Biochemist: The target is a bacterial GP-PDE domain-containing protein: MALPRVDLPRLMAHRGLSAHAPENTLAAIRAAHAAGFEWVELDVQLLGDGTPVIWHDPGMRRCSDGRGKLSKLRLEQAREFDVGAWFADGFRGERMATLDETLAVMAELGMGLNLELKVARGRDPEALAESAIPRLLEALPYERRLVSSFSPAALEHSRSLADASSLALGVLCESLPRGWQAQVDAIQAYSIHCDWKRLKEKRARQISEAGIALLCYTANDPLAFKSRWDWGVAGVISDDPGRFIAAGISQQ

The starting nanobody, numbered sequentially along its chain, is: QVQLVESGGGSVQAGGSLRLSCAASGRTFDIMWLAWFRQAPGKERENVAVINWILGITYYAESVKGRFTISRDNAKNTVYLQMNSLKPEDTAVYYCAALEGRRPDDIGPDDFDYWGQGTQVTVSS

Folding the sequences together gives this model.
Amino acid sequence: MALPRVDLPRLMAHRGLSAHAPENTLAAIRAAHAAGFEWVELDVQLLGDGTPVIWHDPGMRRCSDGRGKLSKLRLEQAREFDVGAWFADGFRGERMATLDETLAVMAELGMGLNLELKVARGRDPEALAESAIPRLLEALPYERRLVSSFSPAALEHSRSLADASSLALGVLCESLPRGWQAQVDAIQAYSIHCDWKRLKEKRARQISEAGIALLCYTANDPLAFKSRWDWGVAGVISDDPGRFIAAGISQQ
Amino acid sequence: QVQLVESGGGSVQAGGSLRLSCAASGRTFDIMWLAWFRQAPGKERENVAVINWILGITYYAESVKGRFTISRDNAKNTVYLQMNSLKPEDTAVYYCAALEGRRPDDIGPDDFDYWGQGTQVTVSS
Repeated sequence: MALPRVDLPRLMAHRGLSAHAPENTLAAIRAAHAAGFEWVELDVQLLGDGTPVIWHDPGMRRCSDGRGKLSKLRLEQAREFDVGAWFADGFRGERMATLDETLAVMAELGMGLNLELKVARGRDPEALAESAIPRLLEALPYERRLVSSFSPAALEHSRSLADASSLALGVLCESLPRGWQAQVDAIQAYSIHCDWKRLKEKRARQISEAGIALLCYTANDPLAFKSRWDWGVAGVISDDPGRFIAAGISQQ
Repeated sequence: QVQLVESGGGSVQAGGSLRLSCAASGRTFDIMWLAWFRQAPGKERENVAVINWILGITYYAESVKGRFTISRDNAKNTVYLQMNSLKPEDTAVYYCAALEGRRPDDIGPDDFDYWGQGTQVTVSS
């Protein structure tokens, strides 16, 4: 039997609508929804106390007024930081979102989530999956959830927690390695997510012909990307997906 | 059903200005994006400017950046295209189009859900 269909769109907002709101925040998710996008990609990591939070970097500096590493913070400390003002004054007061808060908003809005298990150097990929996967399964239906990672260990553990009929997994890579089919087979991956600039036509067609959904990140230039649609790419993960609307690509 | 009616077209000398209006009526609350397209004789229809109905985020074709401004008047359900520093190359039929959100489909100019009938803009040298 074929696996159930995930309702993947052509256009997915990278870390929320991150060209127009601070990345990986509730504000960025709400902005994506308000702009008419149905799916976001978000990064999840654990704080030092084990709380799953939506955050890309191993530290606080780039996207907040805070300092230090996530691995050294408790939730109450992390929530003291402003994670919006770095982007624009209108977002002052934004707080780091927990996975639980994020999933509640996603469910309220009926949105789809590509949740990246972000494994920073030295961090435990299995602990991250143990924390994130049960929460995701409880909050969103199959057709509105996808888990992706660069970490084979995170993906393997995620599969041990939920079979392929319960959870779609995506393999993240920069360039598609020659052994890609073995990786896909080992975890029964639904999708492959790769750097659009490193994608070659032959490889894209091979993936599409194998029935694997191919997504590309981070695609922000619809003209430069245009030929990849013909190669069988199913969708893009973009900081500014409205540029694709302007170029005539709908998220339908 | 949404209906779109363009107005404000006409003839103008190069360097002049025109303002196009697009009045939306009917069930407009599902519209997420409004756009202006144009089609010159013998050419494909091309996007000129796009505005997000809710957030007001705008995008412009490179050929019109700095000269054209898209805007919306919420009270009138109307979208405008202010066209300044007009060039003969801007001569075309201009169309207003609307896209309902939450539709993960391929799109070209024909994939917008609703279209106006068009208004002619002629720029003489």

All structures and binding outcomes here are computed, not measured.

The first step puts proline in place of the binder's Gly101, a CDR3 residue that grazes target Gly36. Which way does binding move?

Structural biologist: Predicted binding improves, making this the current lead. Pro101 has no consistent contact, the pose shifts, and binder Asn52 loses its hydrogen bond to the backbone of target Ala35. Contacts don't explain the gain; proline may stiffen the loop.

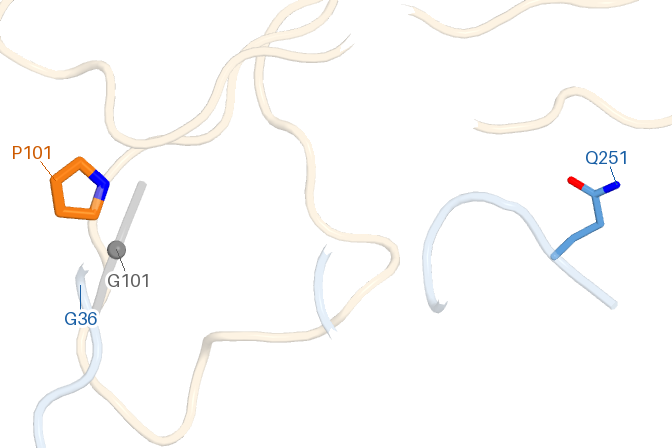
Proline (orange) in place of Gly101 (gray), with target Gly36 and Gln251 (blue). These views use one predicted model apiece and draw its polar contacts as dashes; some don't hold up in repeat predictions, and the text doesn't count them.

Biochemist: In CDR2, Tyr59 hydrogen-bonds to target His20 and Asp240 and rests against Asp240, Gly242, Arg243 and Ala246. Is the binder stronger or weaker with alanine in its place?

Structural biologist: Far weaker in the prediction, with no reliable pose. Alanine removes both ring and hydroxyl, probably sacrificing packing and hydrogen bonds together.

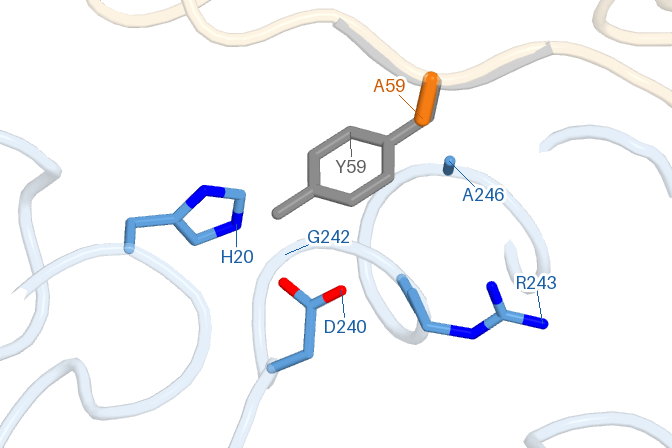
Alanine in place of Tyr59, overlaid on the earlier pose, with target His20, Asp240 and Arg243.

Biochemist: Would glycine in place of that same Tyr59 be a gain or a loss?

Structural biologist: A large predicted loss, again without a dependable pose. Glycine presumably leaves the same gap, and may also loosen the backbone.

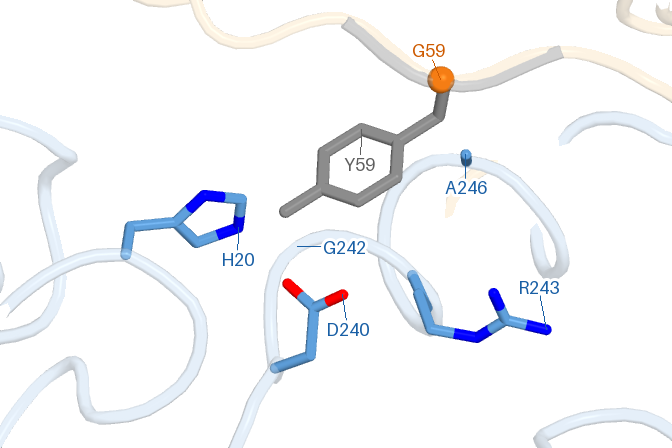
Glycine in place of Tyr59, overlaid on the earlier pose, with target His20, Asp240 and Arg243.

Biochemist: Next come histidine in place of CDR2's Leu55, which covers target Ala31, Ala34 and Ala35, and threonine in place of CDR3's Leu99, which meets target Ile245. Do they strengthen or weaken binding?

Structural biologist: They are predicted to weaken it greatly, leaving the pose uncertain. Both bring polar groups to nonpolar surfaces, a plausible cost, but their effects can't be separated.

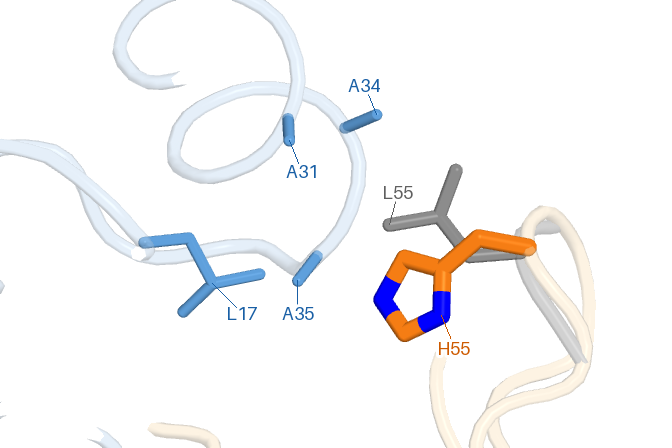
Histidine in place of Leu55, overlaid on the earlier pose, with target Ala31, Ala34 and Ala35.

Biochemist: CDR2's Ile57 leans on target His20. How does binding change with glutamine in its place?

Structural biologist: Modelled binding deteriorates sharply, and no convincing pose emerges. Flexible, polar glutamine probably covers the histidine ring less well than isoleucine.

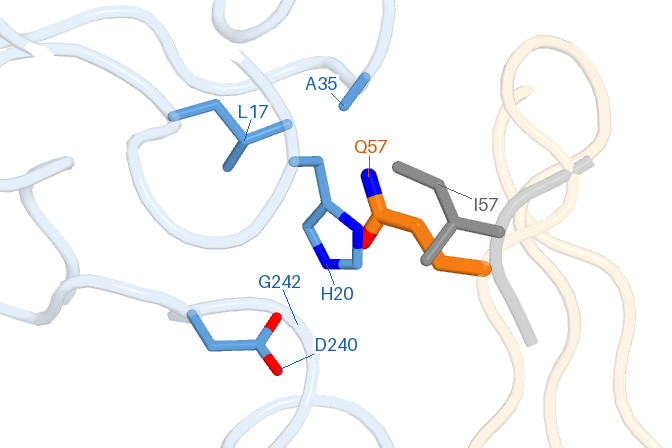
Glutamine in place of Ile57, with target Leu17, His20 and Asp240.

Biochemist: Take asparagine in place of CDR2's Ile54, which brushes target Ala34, plus arginine in place of Tyr59, the partner of target His20 and Asp240. Stronger or weaker?

Structural biologist: Much weaker, as computed, with no trustworthy placement. Arginine might pair with target Asp240 but could repel nearby Arg243. The asparagine may also contribute.

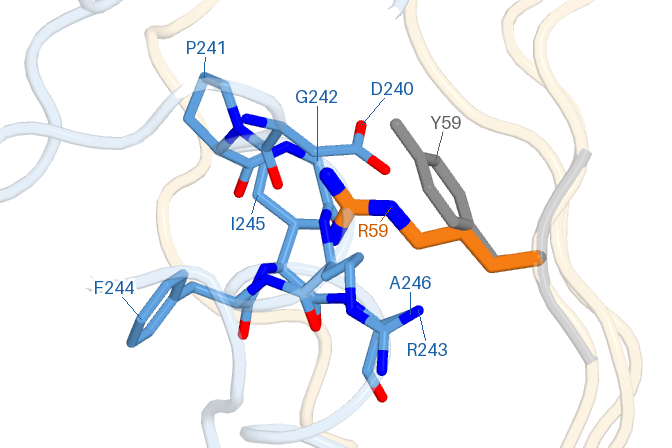
Arginine in place of Tyr59, overlaid on the earlier pose, with target Asp240, Gly242 and Arg243.

Biochemist: Is phenylalanine in place of Tyr59, at that same site, a gain or a loss?

Structural biologist: A large predicted loss, with the pose unresolved. Only the hydroxyl is missing, which suggests that its hydrogen bonds to target His20 and Asp240 are crucial and the ring alone is insufficient.

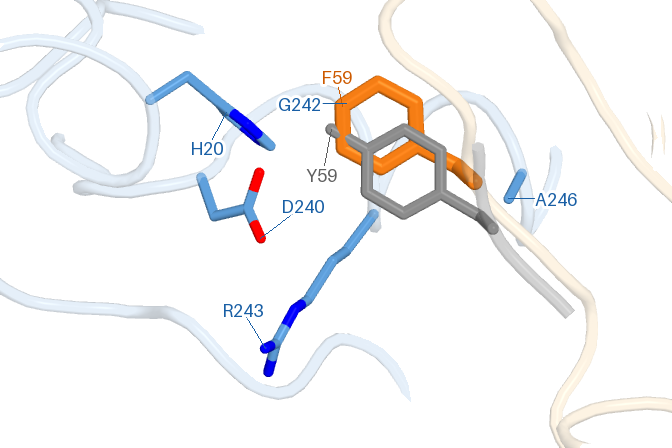
Phenylalanine in place of Tyr59, with target His20, Asp240 and Arg243.

Biochemist: Now arginine in place of Tyr59 comes with phenylalanine in place of Leu99, which contacts target Ile245. Does that strengthen or weaken binding?

Structural biologist: It is predicted to weaken it severely, giving no reliable pose. Losing the tyrosine could be enough, so this says little about phenylalanine.

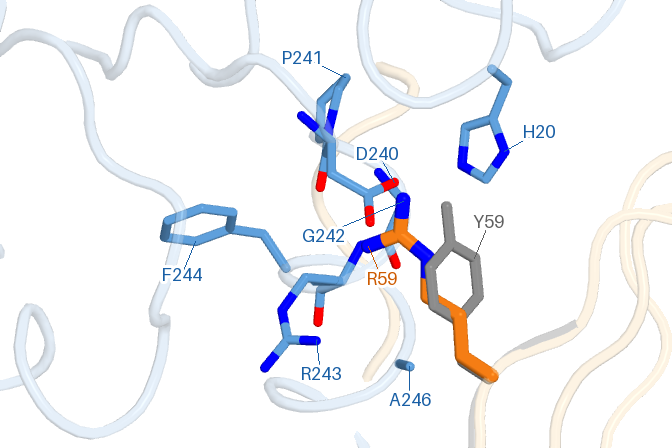
Arginine in place of Tyr59, overlaid on the earlier pose, with target His20, Asp240 and Arg243.

Biochemist: What happens with serine in place of Leu55, over the target's three alanines, and glutamine in place of CDR3's Pro104, which lies against target Glu38?

Structural biologist: Predicted binding hardly changes, so the current lead still carries only Pro101. Ser55 skims target Ala34 and Ala35, and Gln104 meets target Pro9. Binder Asn52 gains packing and a hydrogen bond to target Ala35's backbone, while binder Trp33 loses its bond there. These exchanges may cancel out.

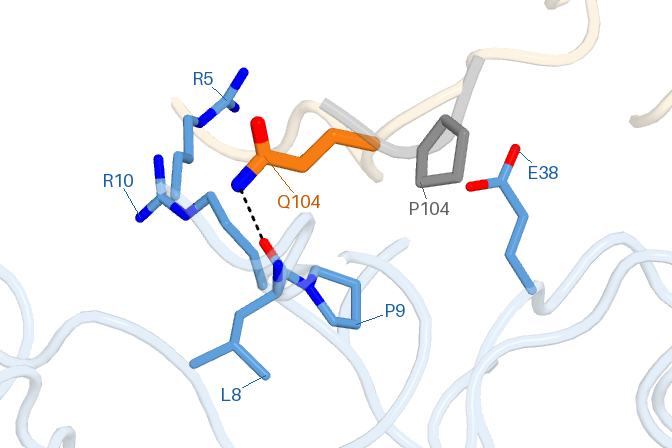
Glutamine in place of Pro104, with target Pro9, Arg10 and Glu38.

Biochemist: CDR3's Asp110 lightly touches target Gly248 and Ile249. Is the binder stronger or weaker with histidine in its place?

Structural biologist: Neither; it is predicted to be about on par with the current lead, which stays. The pose shifts, His110 grazes target Ser250, and binder Asn52 settles against target Ala35. Position 110 seems too peripheral to matter much.

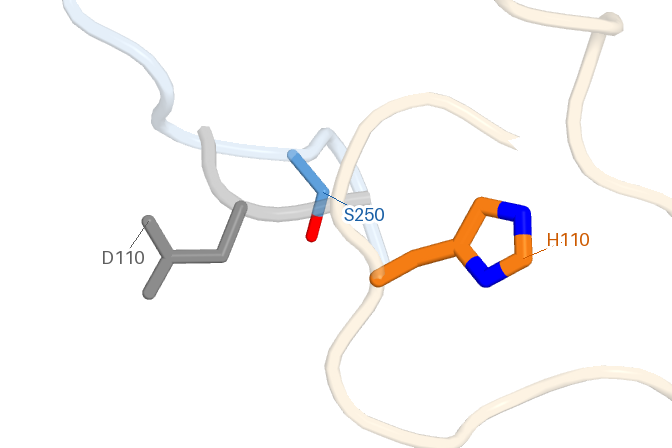
Histidine in place of Asp110, with the old binder overlaid on the new pose beside target Ser250.

Biochemist: CDR1's Trp33 hydrogen-bonds to target Ala35's backbone and nestles against Phe37, Gly242 and Ile245. Would phenylalanine in its place, with tyrosine in place of Leu55 over the alanines, be a gain or a loss?

Structural biologist: A heavy predicted loss, without a credible pose. Phenylalanine lacks tryptophan's breadth and hydrogen-bond donor, while tyrosine may crowd the target helix. Either could be responsible.

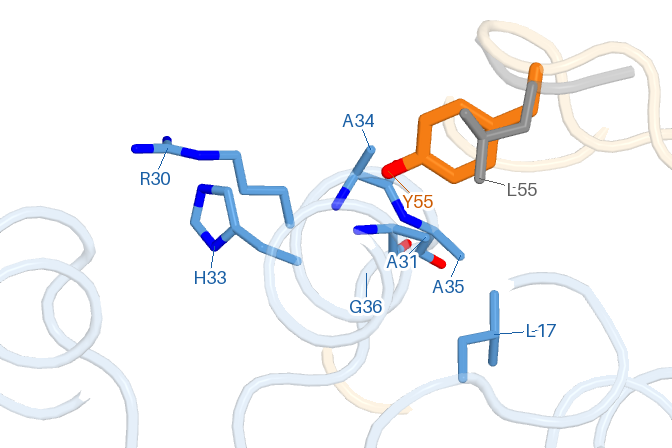
Tyrosine in place of Leu55, overlaid on the earlier pose, with target Ala31, Ala34 and Ala35.

Biochemist: Consider methionine in place of Tyr59, with serine in place of CDR3's Ile107, which just reaches target Arg10 and Gly36. Does binding strengthen or weaken?

Structural biologist: It is expected to weaken greatly, and the pose is uncertain. Methionine cannot reproduce tyrosine's hydrogen bonds, a likely cause, though serine's share is unknown.

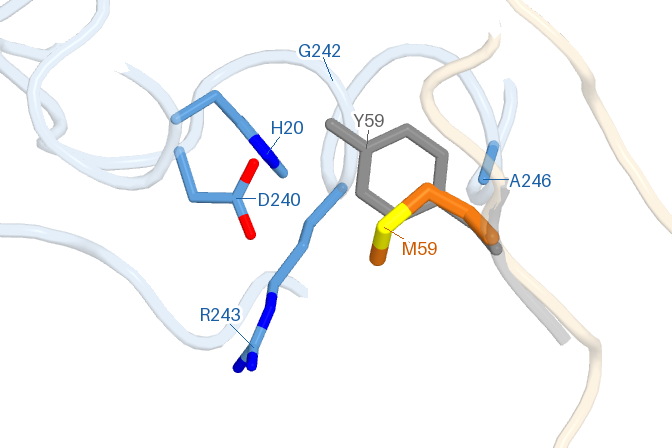
Methionine in place of Tyr59, with target His20, Asp240 and Arg243.

Biochemist: The binder's own Ala35, in CDR1, brushes target Ile249. Which way does binding go with tyrosine in its place and lysine in place of Tyr59?

Structural biologist: Predicted binding deteriorates. The nanobody sits differently, with Tyr35 grazing target Asp89 and Gly90, and Lys59 hydrogen-bonding to the backbones of target Gly90 and Arg92. Those contacts apparently don't compensate for the original ones.

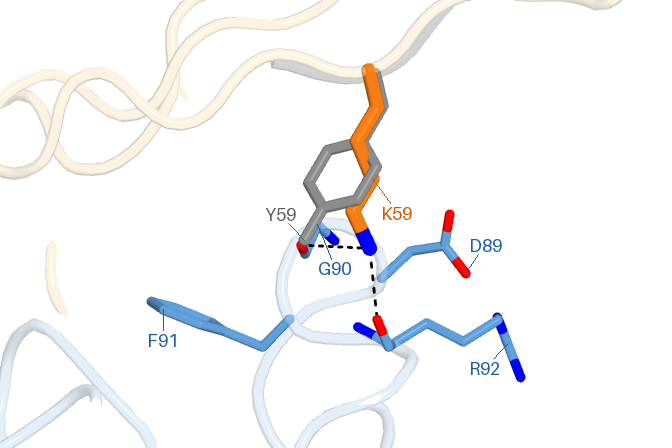
Lysine in place of Tyr59, with the old binder overlaid on the new pose beside target Gly90 and Arg92.

Biochemist: In the current lead, CDR2's Asn52 makes only glancing contact with target Ala34 and Ala35. Stronger or weaker with serine in its place?

Structural biologist: Far weaker by prediction, with no dependable pose. Such light contacts don't explain that; asparagine may help hold CDR2 in shape.

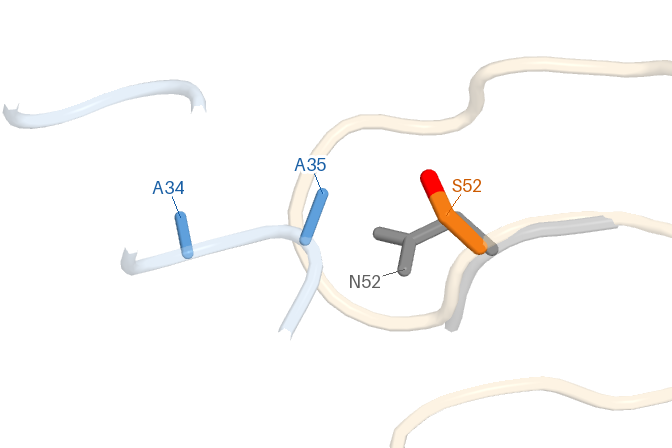
Serine in place of Asn52, with target Ala34 and Ala35.

Biochemist: CDR3's Phe112 rests on target Ile249. Would tryptophan in its place be a gain or a loss?

Structural biologist: A predicted gain, and it joins Pro101 in the current lead. The pose shifts and Trp112 lies against target Ile245. The larger ring probably fills out the hydrophobic cluster that binder Trp33 and Leu99 form there.

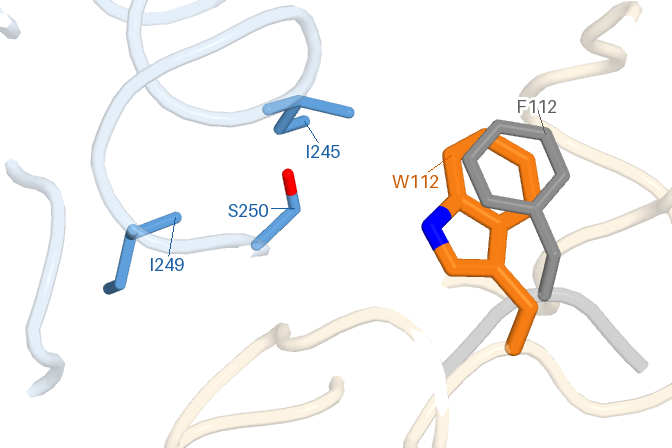
Tryptophan in place of Phe112, with target Ile245, Ile249 and Ser250.

Biochemist: Also in CDR3, take phenylalanine in place of Asp106, currently without a stable contact, and valine in place of Gly108, which skims target Ser250 and Gln251. Do they strengthen or weaken binding?

Structural biologist: They are predicted to weaken it, so neither is kept. Phe106 presses against target Ile245, and Val108 brushes target Gly248. Added packing evidently isn't enough; the loop may need glycine's flexibility or aspartate's charge.

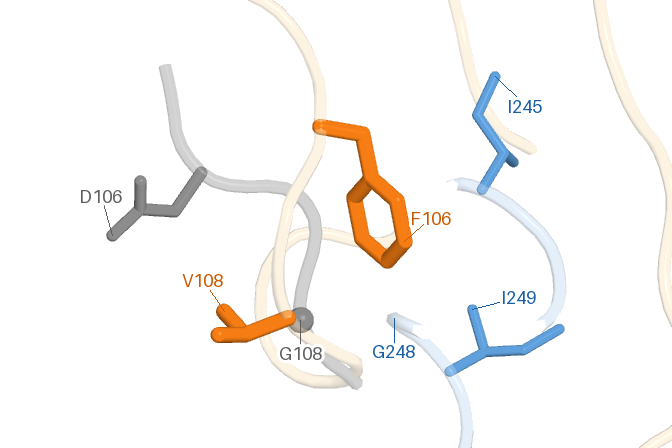
Phenylalanine in place of Asp106 and valine in place of Gly108, with the old binder overlaid on the new pose beside target Ile245, Gly248 and Ile249.

Biochemist: How does binding respond to asparagine in place of CDR3's Glu100, which has no lasting contact, plus arginine in place of Pro104, now grazing target Pro9, Arg10 and Glu38?

Structural biologist: Computed binding improves, and both mutations enter the current lead. Neither new residue holds a target contact, but binder Pro101 now sits against target Gly36 and Ile245, and binder Arg102 gains a hydrogen bond to target His33's backbone. The pair may reshape the loop, though neither can be credited alone.

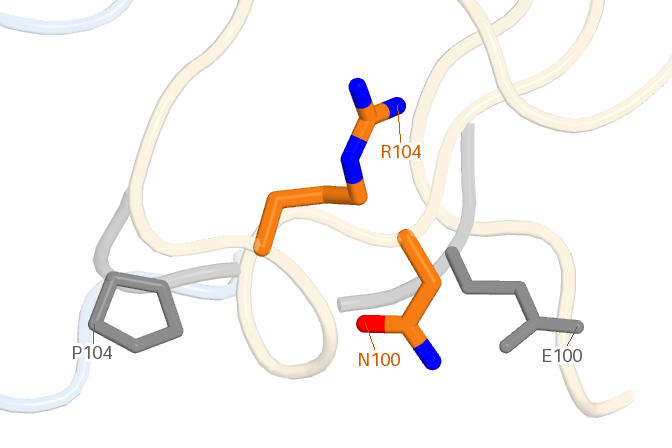
Arginine in place of Pro104 and asparagine in place of Glu100, with the old binder overlaid on the new pose and no target residue close enough to draw.

Biochemist: Which design comes out best overall?

Structural biologist: The one carrying Asn100, Pro101, Arg104 and Trp112, all in CDR3. It has a confidently modelled interface and is predicted to bind far better than the start: QVQLVESGGGSVQAGGSLRLSCAASGRTFDIMWLAWFRQAPGKERENVAVINWILGITYYAESVKGRFTISRDNAKNTVYLQMNSLKPEDTAVYYCAALNPRRRDDIGPDDWDYWGQGTQVTVSS

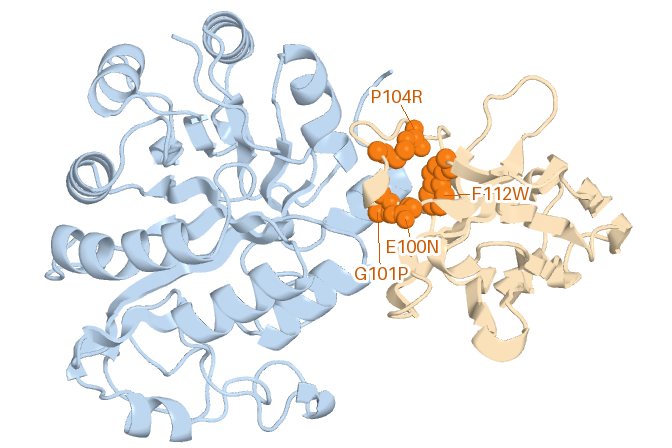
The final complex, with the target pale blue, the binder pale orange and the mutated side chains as orange spheres.

Biochemist: What does this target want from a binder?

Structural biologist: The predictions favor tyrosine at binder position 59, with its ring against the helix beginning at target Gly242 and its hydroxyl reaching His20 and Asp240. They also favor hydrophobic Ile57 against target His20, and asparagine over serine at binder position 52.

Target Ile245 appears to suit nonpolar partners, supplied by binder Trp33, Leu99, Pro101 and Trp112, with Trp33 also hydrogen-bonding to target Ala35's backbone. Polar contacts complete the final model: binder Arg102 bonds to target His33, and binder Asp106 forms a salt bridge with target Arg10.

The predictions argue against replacing the binder's Tyr59 or making position 57 polar. More tentatively, since those mutations come in pairs, they disfavor shrinking Trp33, putting rings at 55, or adding hydrophobic bulk at 106 and 108. They favor preserving the CDR1 and CDR2 contacts while refining the shape and packing of CDR3.